# Designing a minibinder against a Comamonas phage tail assembly protein

Target, a phage tail assembly protein from Comamonas: MSNKTVENNDNSKSVTLDTPLTLPSGTVITTVIVRKPSAGALRGLALSDLLRLQTDAIQTILPRVTEPMIVKQEVQNLDPADLVQLGTAVSSFLLPKADRADFQSE

Starting design, an 85-residue minibinder: GLEEFLDRLMERAREIIRRAASRAIRNIAELMYEILSILRGMLRRYGERDPELRRLIREVADAFEQKIEAMERIVEEEERRARSQ

Backbone model:
């Protein structure tokens, strides 16, 4: 079980691309695991830029949090819908998912 | 106000989820709905006391509206093509 893939949980999300990405090696990526960013993965990035889905911020962070890794040059080859899909998955990790009841009452 | 804007965006996202043929578009809308729901909760709890948080929420909502509008156009085109068949 050395290559067990973590599916959807609080620390990762599996994303199926609408348009599979062919790497220079010839490898075709159809499913990408997006991991919850660590503090180190956020280095040099504003949380607000990621939450606003700023393209440059998404392109910068994706290599740090994707499995298989999609390097920045290959991120530019993603279908726009898939780029937004991956960026939105990253952003979904950046806000607390704690009990909403604590936030609903004043 | 901002809360009503978030509510409207959440409703628009829900309609995209219901109507879209593309799995990626449905997934984007589902994730956006989740994020907007969290932002609405934060606005209700902290929005009056934290102007910087309120500003961030408005900026994110504005960015999300642009994506939602684009996805709505795609969904409308999908439906138009289906009617022509």
């Amino acid at each position: 079980m050395s290559n067990k893939t973590v599916e959807n949980n609080d620390n990762s999300k599996s994303v199926t691309l609408d348009t599979p990405l062919t790497l220079p090696s010839g490898t075709v990526i159809t499913t990408v695991i997006v991991r919850k960013p660590s503090a180190g993965a956020l280095r040099g990035l504003a949380l607000s830029d990621l939450l606003r889905l700023q393209t440059d911020a998404i392109q910068t962070i994706l290599p740090r949090v994707t499995e298989p890794m999609i390097v920045k040059q290959e991120v530019q080859n993603l279908d726009p819908a898939d780029l937004v899909q991956l960026g939105t998955a990253v952003s979904s990790f950046l806000l607390p998912k704690a009990d909403r009841a604590d936030f609903q009452s004043e | 106000g901002l809360e009503e804007f978030l509510d409207r965006l959440m409703e628009r996202a829900r309609e995209i989820i219901r109507r879209a043929a593309s799995r990626a578009i449905r997934n984007i809308a589902e994730l956006m709905y989740e994020i907007l729901s969290i932002l609405r909760g934060m606005l209700r709890r902290y929005g009056e006391r934290d102007p910087e948080l309120r500003r961030l929420i408005r900026e994110v909502a504005d960015a999300f509206e642009q994506k939602i509008e684009a996805m709505e156009r795609i969904v409308e085109e999908e439906e138009r093509r289906a009617r022509s068949q």

## The site

The binder's helix 2 lies along a target helix that includes Gln85, Thr88 and Ser92, reaching from the target's Asp18 at one end to a loop bearing Leu95 and Lys97 at the other. The binder's helix 3 covers a second target patch, made of Ser48, Leu51, Arg52 and Leu53.

All structures and effects on binding here are computed predictions, not measurements. Each round makes one edit to the template, meaning the best design so far, and is judged against it.

## The middle of helix 2

Round 1 changes the binder's Asn27 to Gln, and the variant underperforms in silico by a wide margin. Asn27 hydrogen-bonds to the target's Gln85, whereas glutamine, one methylene longer, rests against it without the bond. The backbone hydrogen bond from binder Ala24 to target Asp18 also goes, and new packing farther along the helix does not compensate. The reach of the amide appears to matter.

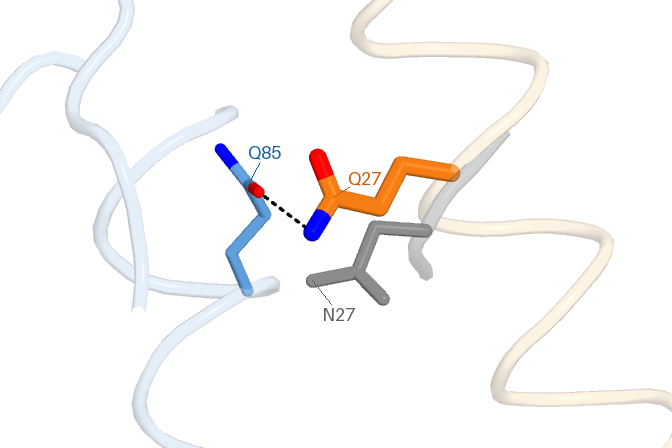
Asn27 to Gln beside the target's Gln85, with the old side chain in gray, the new one in orange and the target in blue. Each close-up shows one of several predicted models, with close polar atoms joined by dashes; the text follows the consensus of the predictions, so the two can differ.

In round 2, Ile35 to Arg brings a large predicted loss. Isoleucine sits against the target's Ser91 and Ser92, but with arginine the binder cannot be placed reliably. A long, charged side chain probably fits poorly where the helices lie close together.

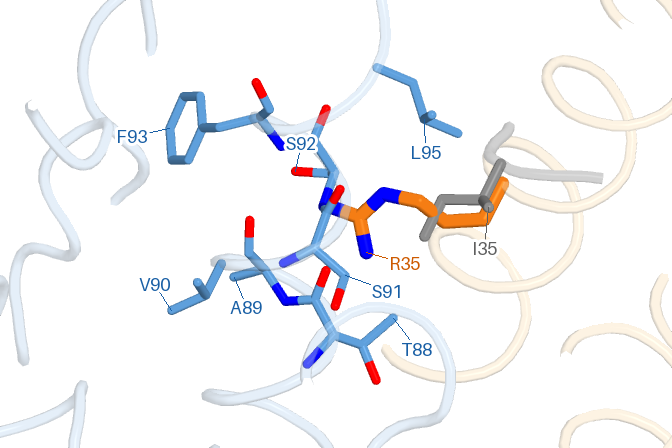
Ile35 to Arg, with the variant laid onto the template's pose, near target Ser91, Ser92 and Leu95.

Leu31 to Asn, in round 3, outperforms the template in silico and is carried forward. Leucine lies against the target's Lys13, Thr88 and Ala89. Asparagine stays against Thr88 and hydrogen-bonds to both it and Lys13, while the binder's Met32 also comes to touch Thr88. The likely benefit is that an amide gives these polar groups a partner, which leucine cannot do.

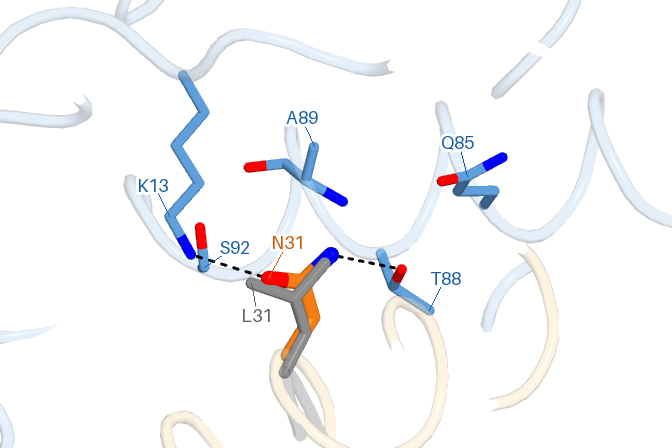
Leu31 to Asn, with target Lys13, Thr88 and Ala89.

## Nonpolar side chains of helices 2 and 3

Round 4 takes Phe64 to Ile on the binder's helix 3, at a large predicted loss. The phenylalanine ring rests on the target's Leu53, and the variant has no dependable binding pose. Isoleucine is also hydrophobic, so the ring's size or flat shape seems to be what counts.

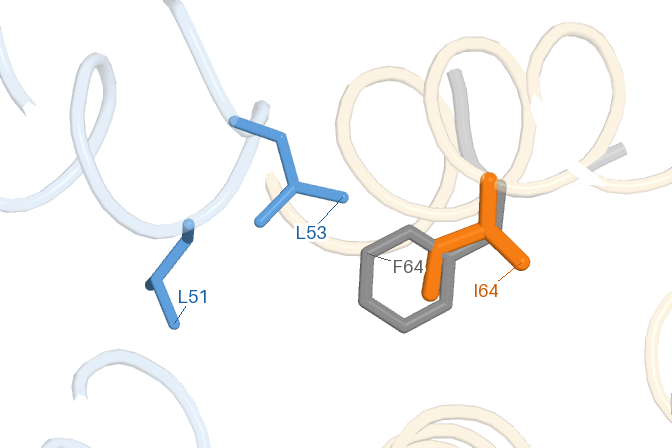
Phe64 to Ile, with target Leu51 and Leu53.

Round 5, Ile38 to Leu on helix 2, yields a predicted gain and gives the next template. Before the edit, this position touches only the target's Leu95; afterwards it reaches Lys97 as well. Moving the branch one carbon outward may help the side chain fit against this loop, including the nonpolar stem of the lysine.

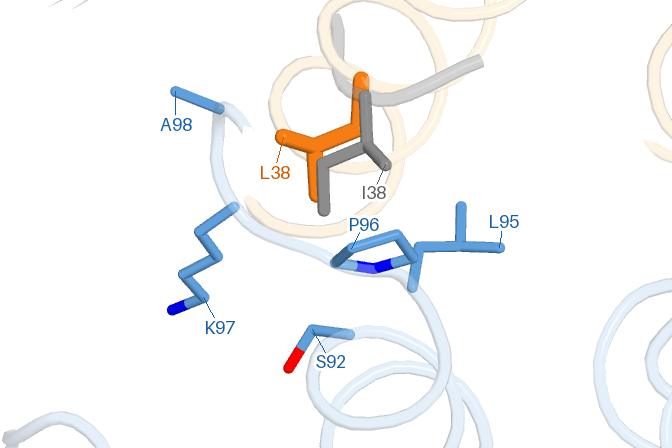
Ile38 to Leu, with target Leu95, Pro96 and Lys97.

With Ile35 to Thr in round 6, the design underperforms heavily in silico. The template's fit against target Ser91 and Ser92 gives way to an uncertain placement of the whole binder. Threonine keeps isoleucine's branching but is smaller and polar. Together with the arginine result, this suggests that the position needs nonpolar bulk even though it faces serines.

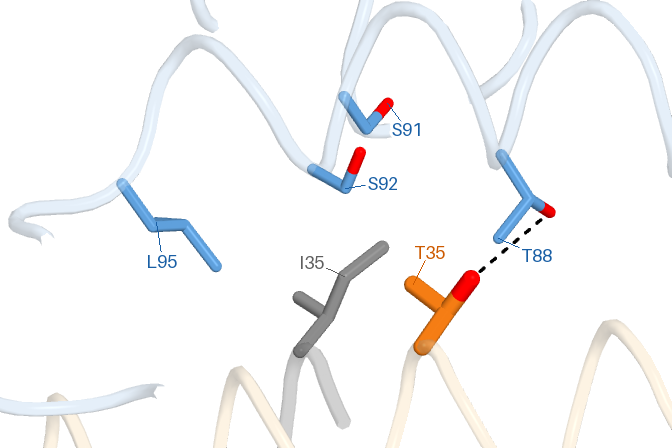
Ile35 to Thr, with target Thr88, Ser91, Ser92 and Leu95.

## The start of helix 2

Round 7 changes Asn27 to Ile, and the predicted loss is large. Isoleucine touches the target's Asp18, Ala81 and Gln85, but its side chain cannot keep the hydrogen bond to Gln85. The binder shifts: its Arg23 gains a salt bridge to target Asp18, while its Ser22 and Ala24 lose contacts there and its Ile28 leaves Gln85. Broader packing seems a poor substitute for a well-placed hydrogen bond.

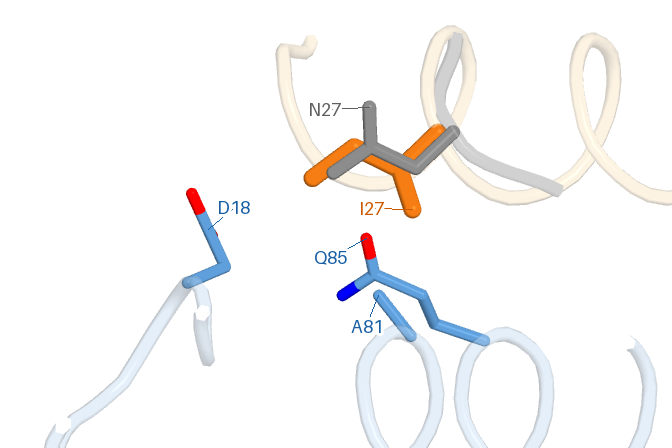
Asn27 to Ile, with the old binder laid onto the new pose, near target Asp18, Ala81 and Gln85.

Ala24 to Gln, the edit of round 8, underperforms in silico. Alanine nestles against the target's Asp18 and bonds to it through the backbone. Glutamine still touches Asp18, reaches target Ala81 and hydrogen-bonds to Asp82, but the backbone bond disappears, as does the bond from binder Ser22 to Asp18. The new polar contact may not repay those losses plus the cost of confining a flexible, well-hydrated side chain.

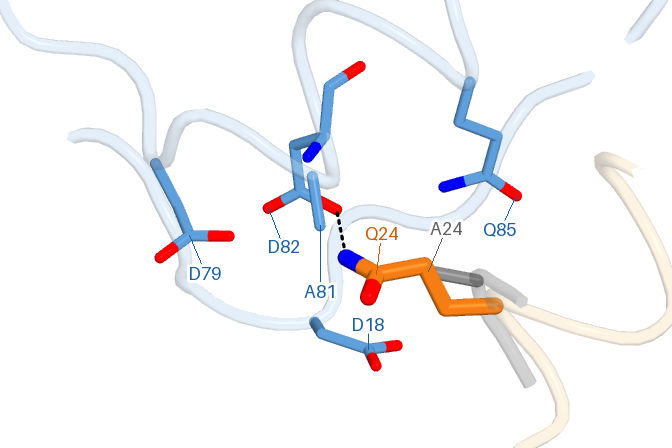
Ala24 to Gln, with target Asp18, Ala81 and Asp82.

## Helix 3 and the far end of helix 2

In round 9, Phe64 to Leu produces a large predicted loss. Leucine touches the target's Leu53 as phenylalanine does, and a salt bridge even appears between binder Arg45 and target Asp102, so the contacts do not explain the result. Since isoleucine also fares badly here, the aromatic ring probably supplies a fit that smaller aliphatic side chains lack.

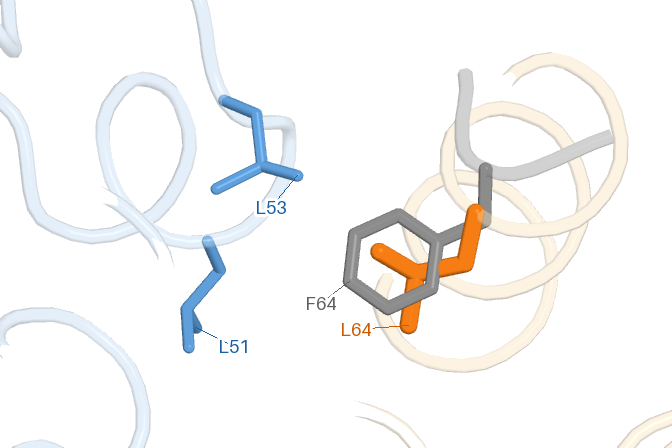
Phe64 to Leu, with target Leu51 and Leu53.

Round 10 changes Arg45 to His, which underperforms in silico. Arginine, late in helix 2, only grazes the target's Ala98, and histidine makes no lasting contact. The salt bridge between binder Glu59 and target Arg52 is lost elsewhere. Local contacts explain little, though a positive charge may be useful near the target's acidic Asp99 and Asp102.

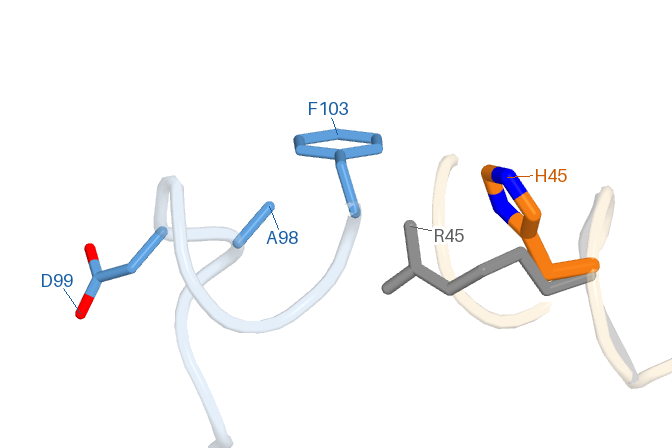
Arg45 to His, with target Ala98, Asp99 and Phe103.

## Helix 2 and the loop before it

Round 11, Ala24 to Leu, comes out about level with the template in silico, so alanine stays. Leucine lies against the target's Asp18, Ala81 and Gln85. The hydrogen bonds to Asp18 from this position's backbone and from binder Ser22 are lost, along with the contact between binder Met32 and target Thr88. Added nonpolar packing may offset these losses in a way that glutamine's contacts do not.

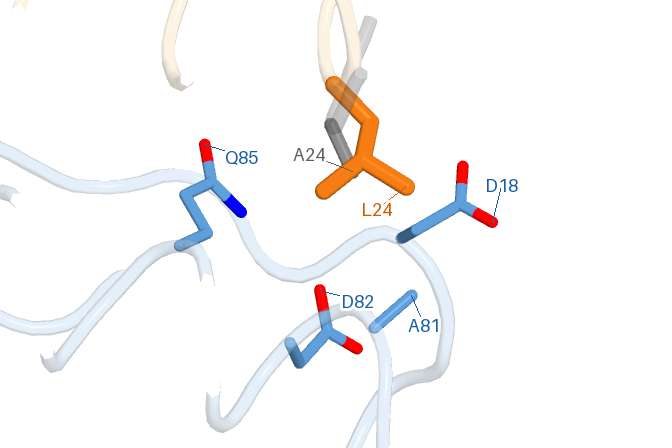
Ala24 to Leu, with target Asp18, Ala81 and Gln85.

Ser22 to Asp gives a predicted loss in round 12. From the binder's loop, serine hydrogen-bonds to the target's Asp18. Aspartate instead puts a negative charge beside that carboxylate, probably turning an attraction into a repulsion.

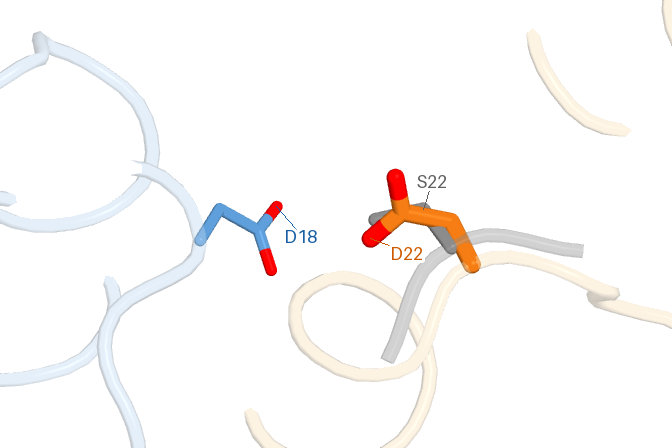
Ser22 to Asp, with target Asp18.

In round 13, Asn27 to His underperforms by a wide margin in silico. Histidine loses the hold on the target's Gln85 and merely brushes Thr16. The binder moves, parting its Met32 from target Thr88 and its Glu59 from target Arg52. Histidine can form hydrogen bonds, but its ring apparently cannot reproduce asparagine's geometry here.

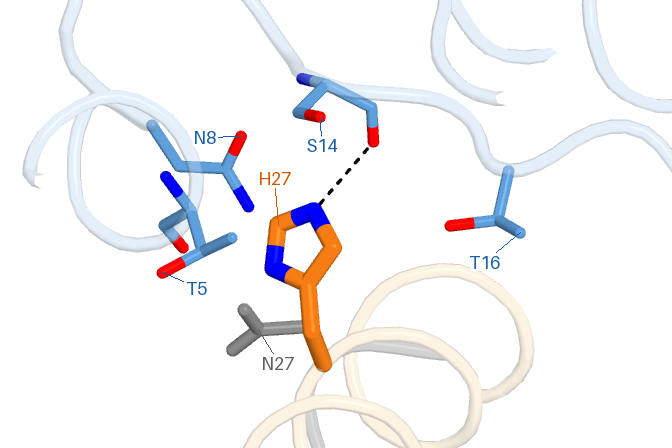
Asn27 to His, with the old binder laid onto the new pose, near target Thr5, Asn8, Ser14 and Thr16.

Round 14 shortens Glu34 to Asp, for a predicted loss. Glutamate forms salt bridges with the target's Lys13 and Lys97, while aspartate holds no stable contact, and binder Leu38 also slips away from Lys97. The charge is unchanged, so the shorter reach is the likely cause.

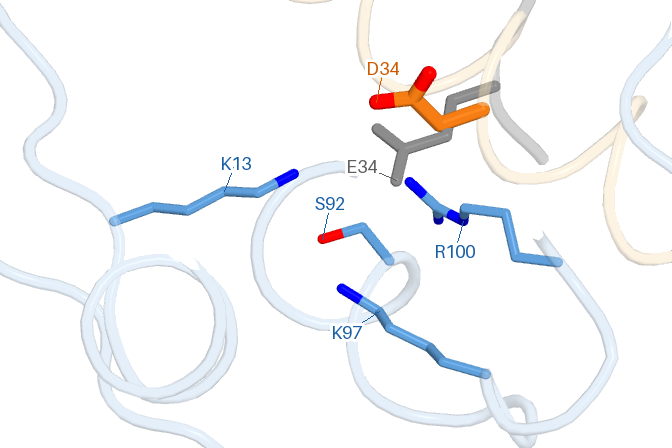
Glu34 to Asp, with target Lys13 and Lys97.

Ser22 to Arg, in round 15, outperforms in silico and joins the template. The hydrogen bond to the target's Asp18 becomes a salt bridge. Set beside the aspartate variant, this points to charge complementarity as the deciding factor at this loop position.

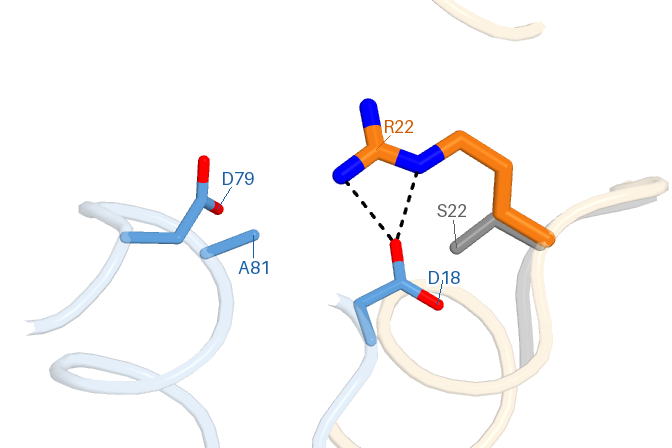
Ser22 to Arg, with target Asp18, Asp79 and Ala81.

Round 16 changes Asn31 to Thr, and the result is a predicted loss. Threonine remains against the target's Thr88 but lacks asparagine's hydrogen bonds to Lys13 and Thr88. Binder Arg22 gains a salt bridge to target Asp79, and binder Lys67 touches target Leu53, without making up the difference. Polarity alone seems insufficient, perhaps because the hydroxyl cannot reach as far as the amide.

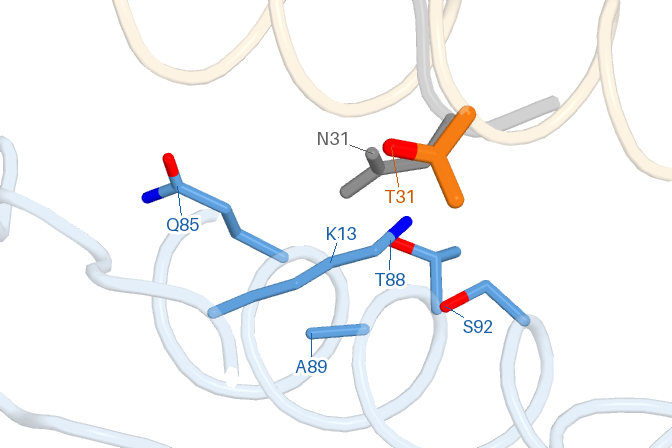
Asn31 to Thr, with target Lys13, Thr88 and Ala89.

## The whole interface

The best design is the one from round 15. It carries Ser22 to Arg, Leu31 to Asn and Ile38 to Leu, and far outperforms the starting design in silico.

Final design: GLEEFLDRLMERAREIIRRAARRAIRNIAENMYEILSLLRGMLRRYGERDPELRRLIREVADAFEQKIEAMERIVEEEERRARSQ

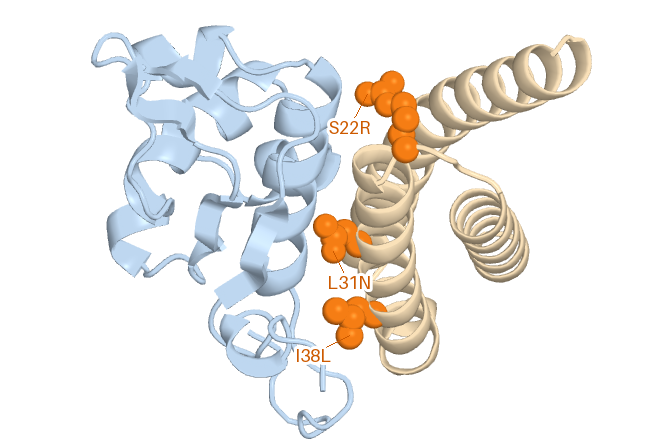
The final complex, with the target in pale blue, the binder in pale orange and the changed side chains of Arg22, Asn31 and Leu38 as orange spheres.

## What this target wants from a binder

The predictions favor polar side chains of matching charge and length along helix 2 and the loop before it. These are arginine at binder position 22 for the target's Asp18, asparagine at 27 for its Gln85, asparagine at 31 for its Lys13 and Thr88, and glutamate at 34 to reach its Lys13.

They also favor particular nonpolar shapes: binder Ile35 against target Ser91 and Ser92, binder Leu38 against target Leu95, and the ring of binder Phe64 on target Leu53. Binder position 24 accepts alanine or leucine, and arginine is preferred to histidine at 45 despite little direct contact.

The edits most worth avoiding are at the binder's Asn27, Ile35 and Phe64, where every replacement tried brings a large predicted loss. The predictions also disfavor a negative charge at 22, glutamine at 24, threonine at 31 and a shorter acid at 34. At this modelled interface, a chemically similar residue is often no safe substitute.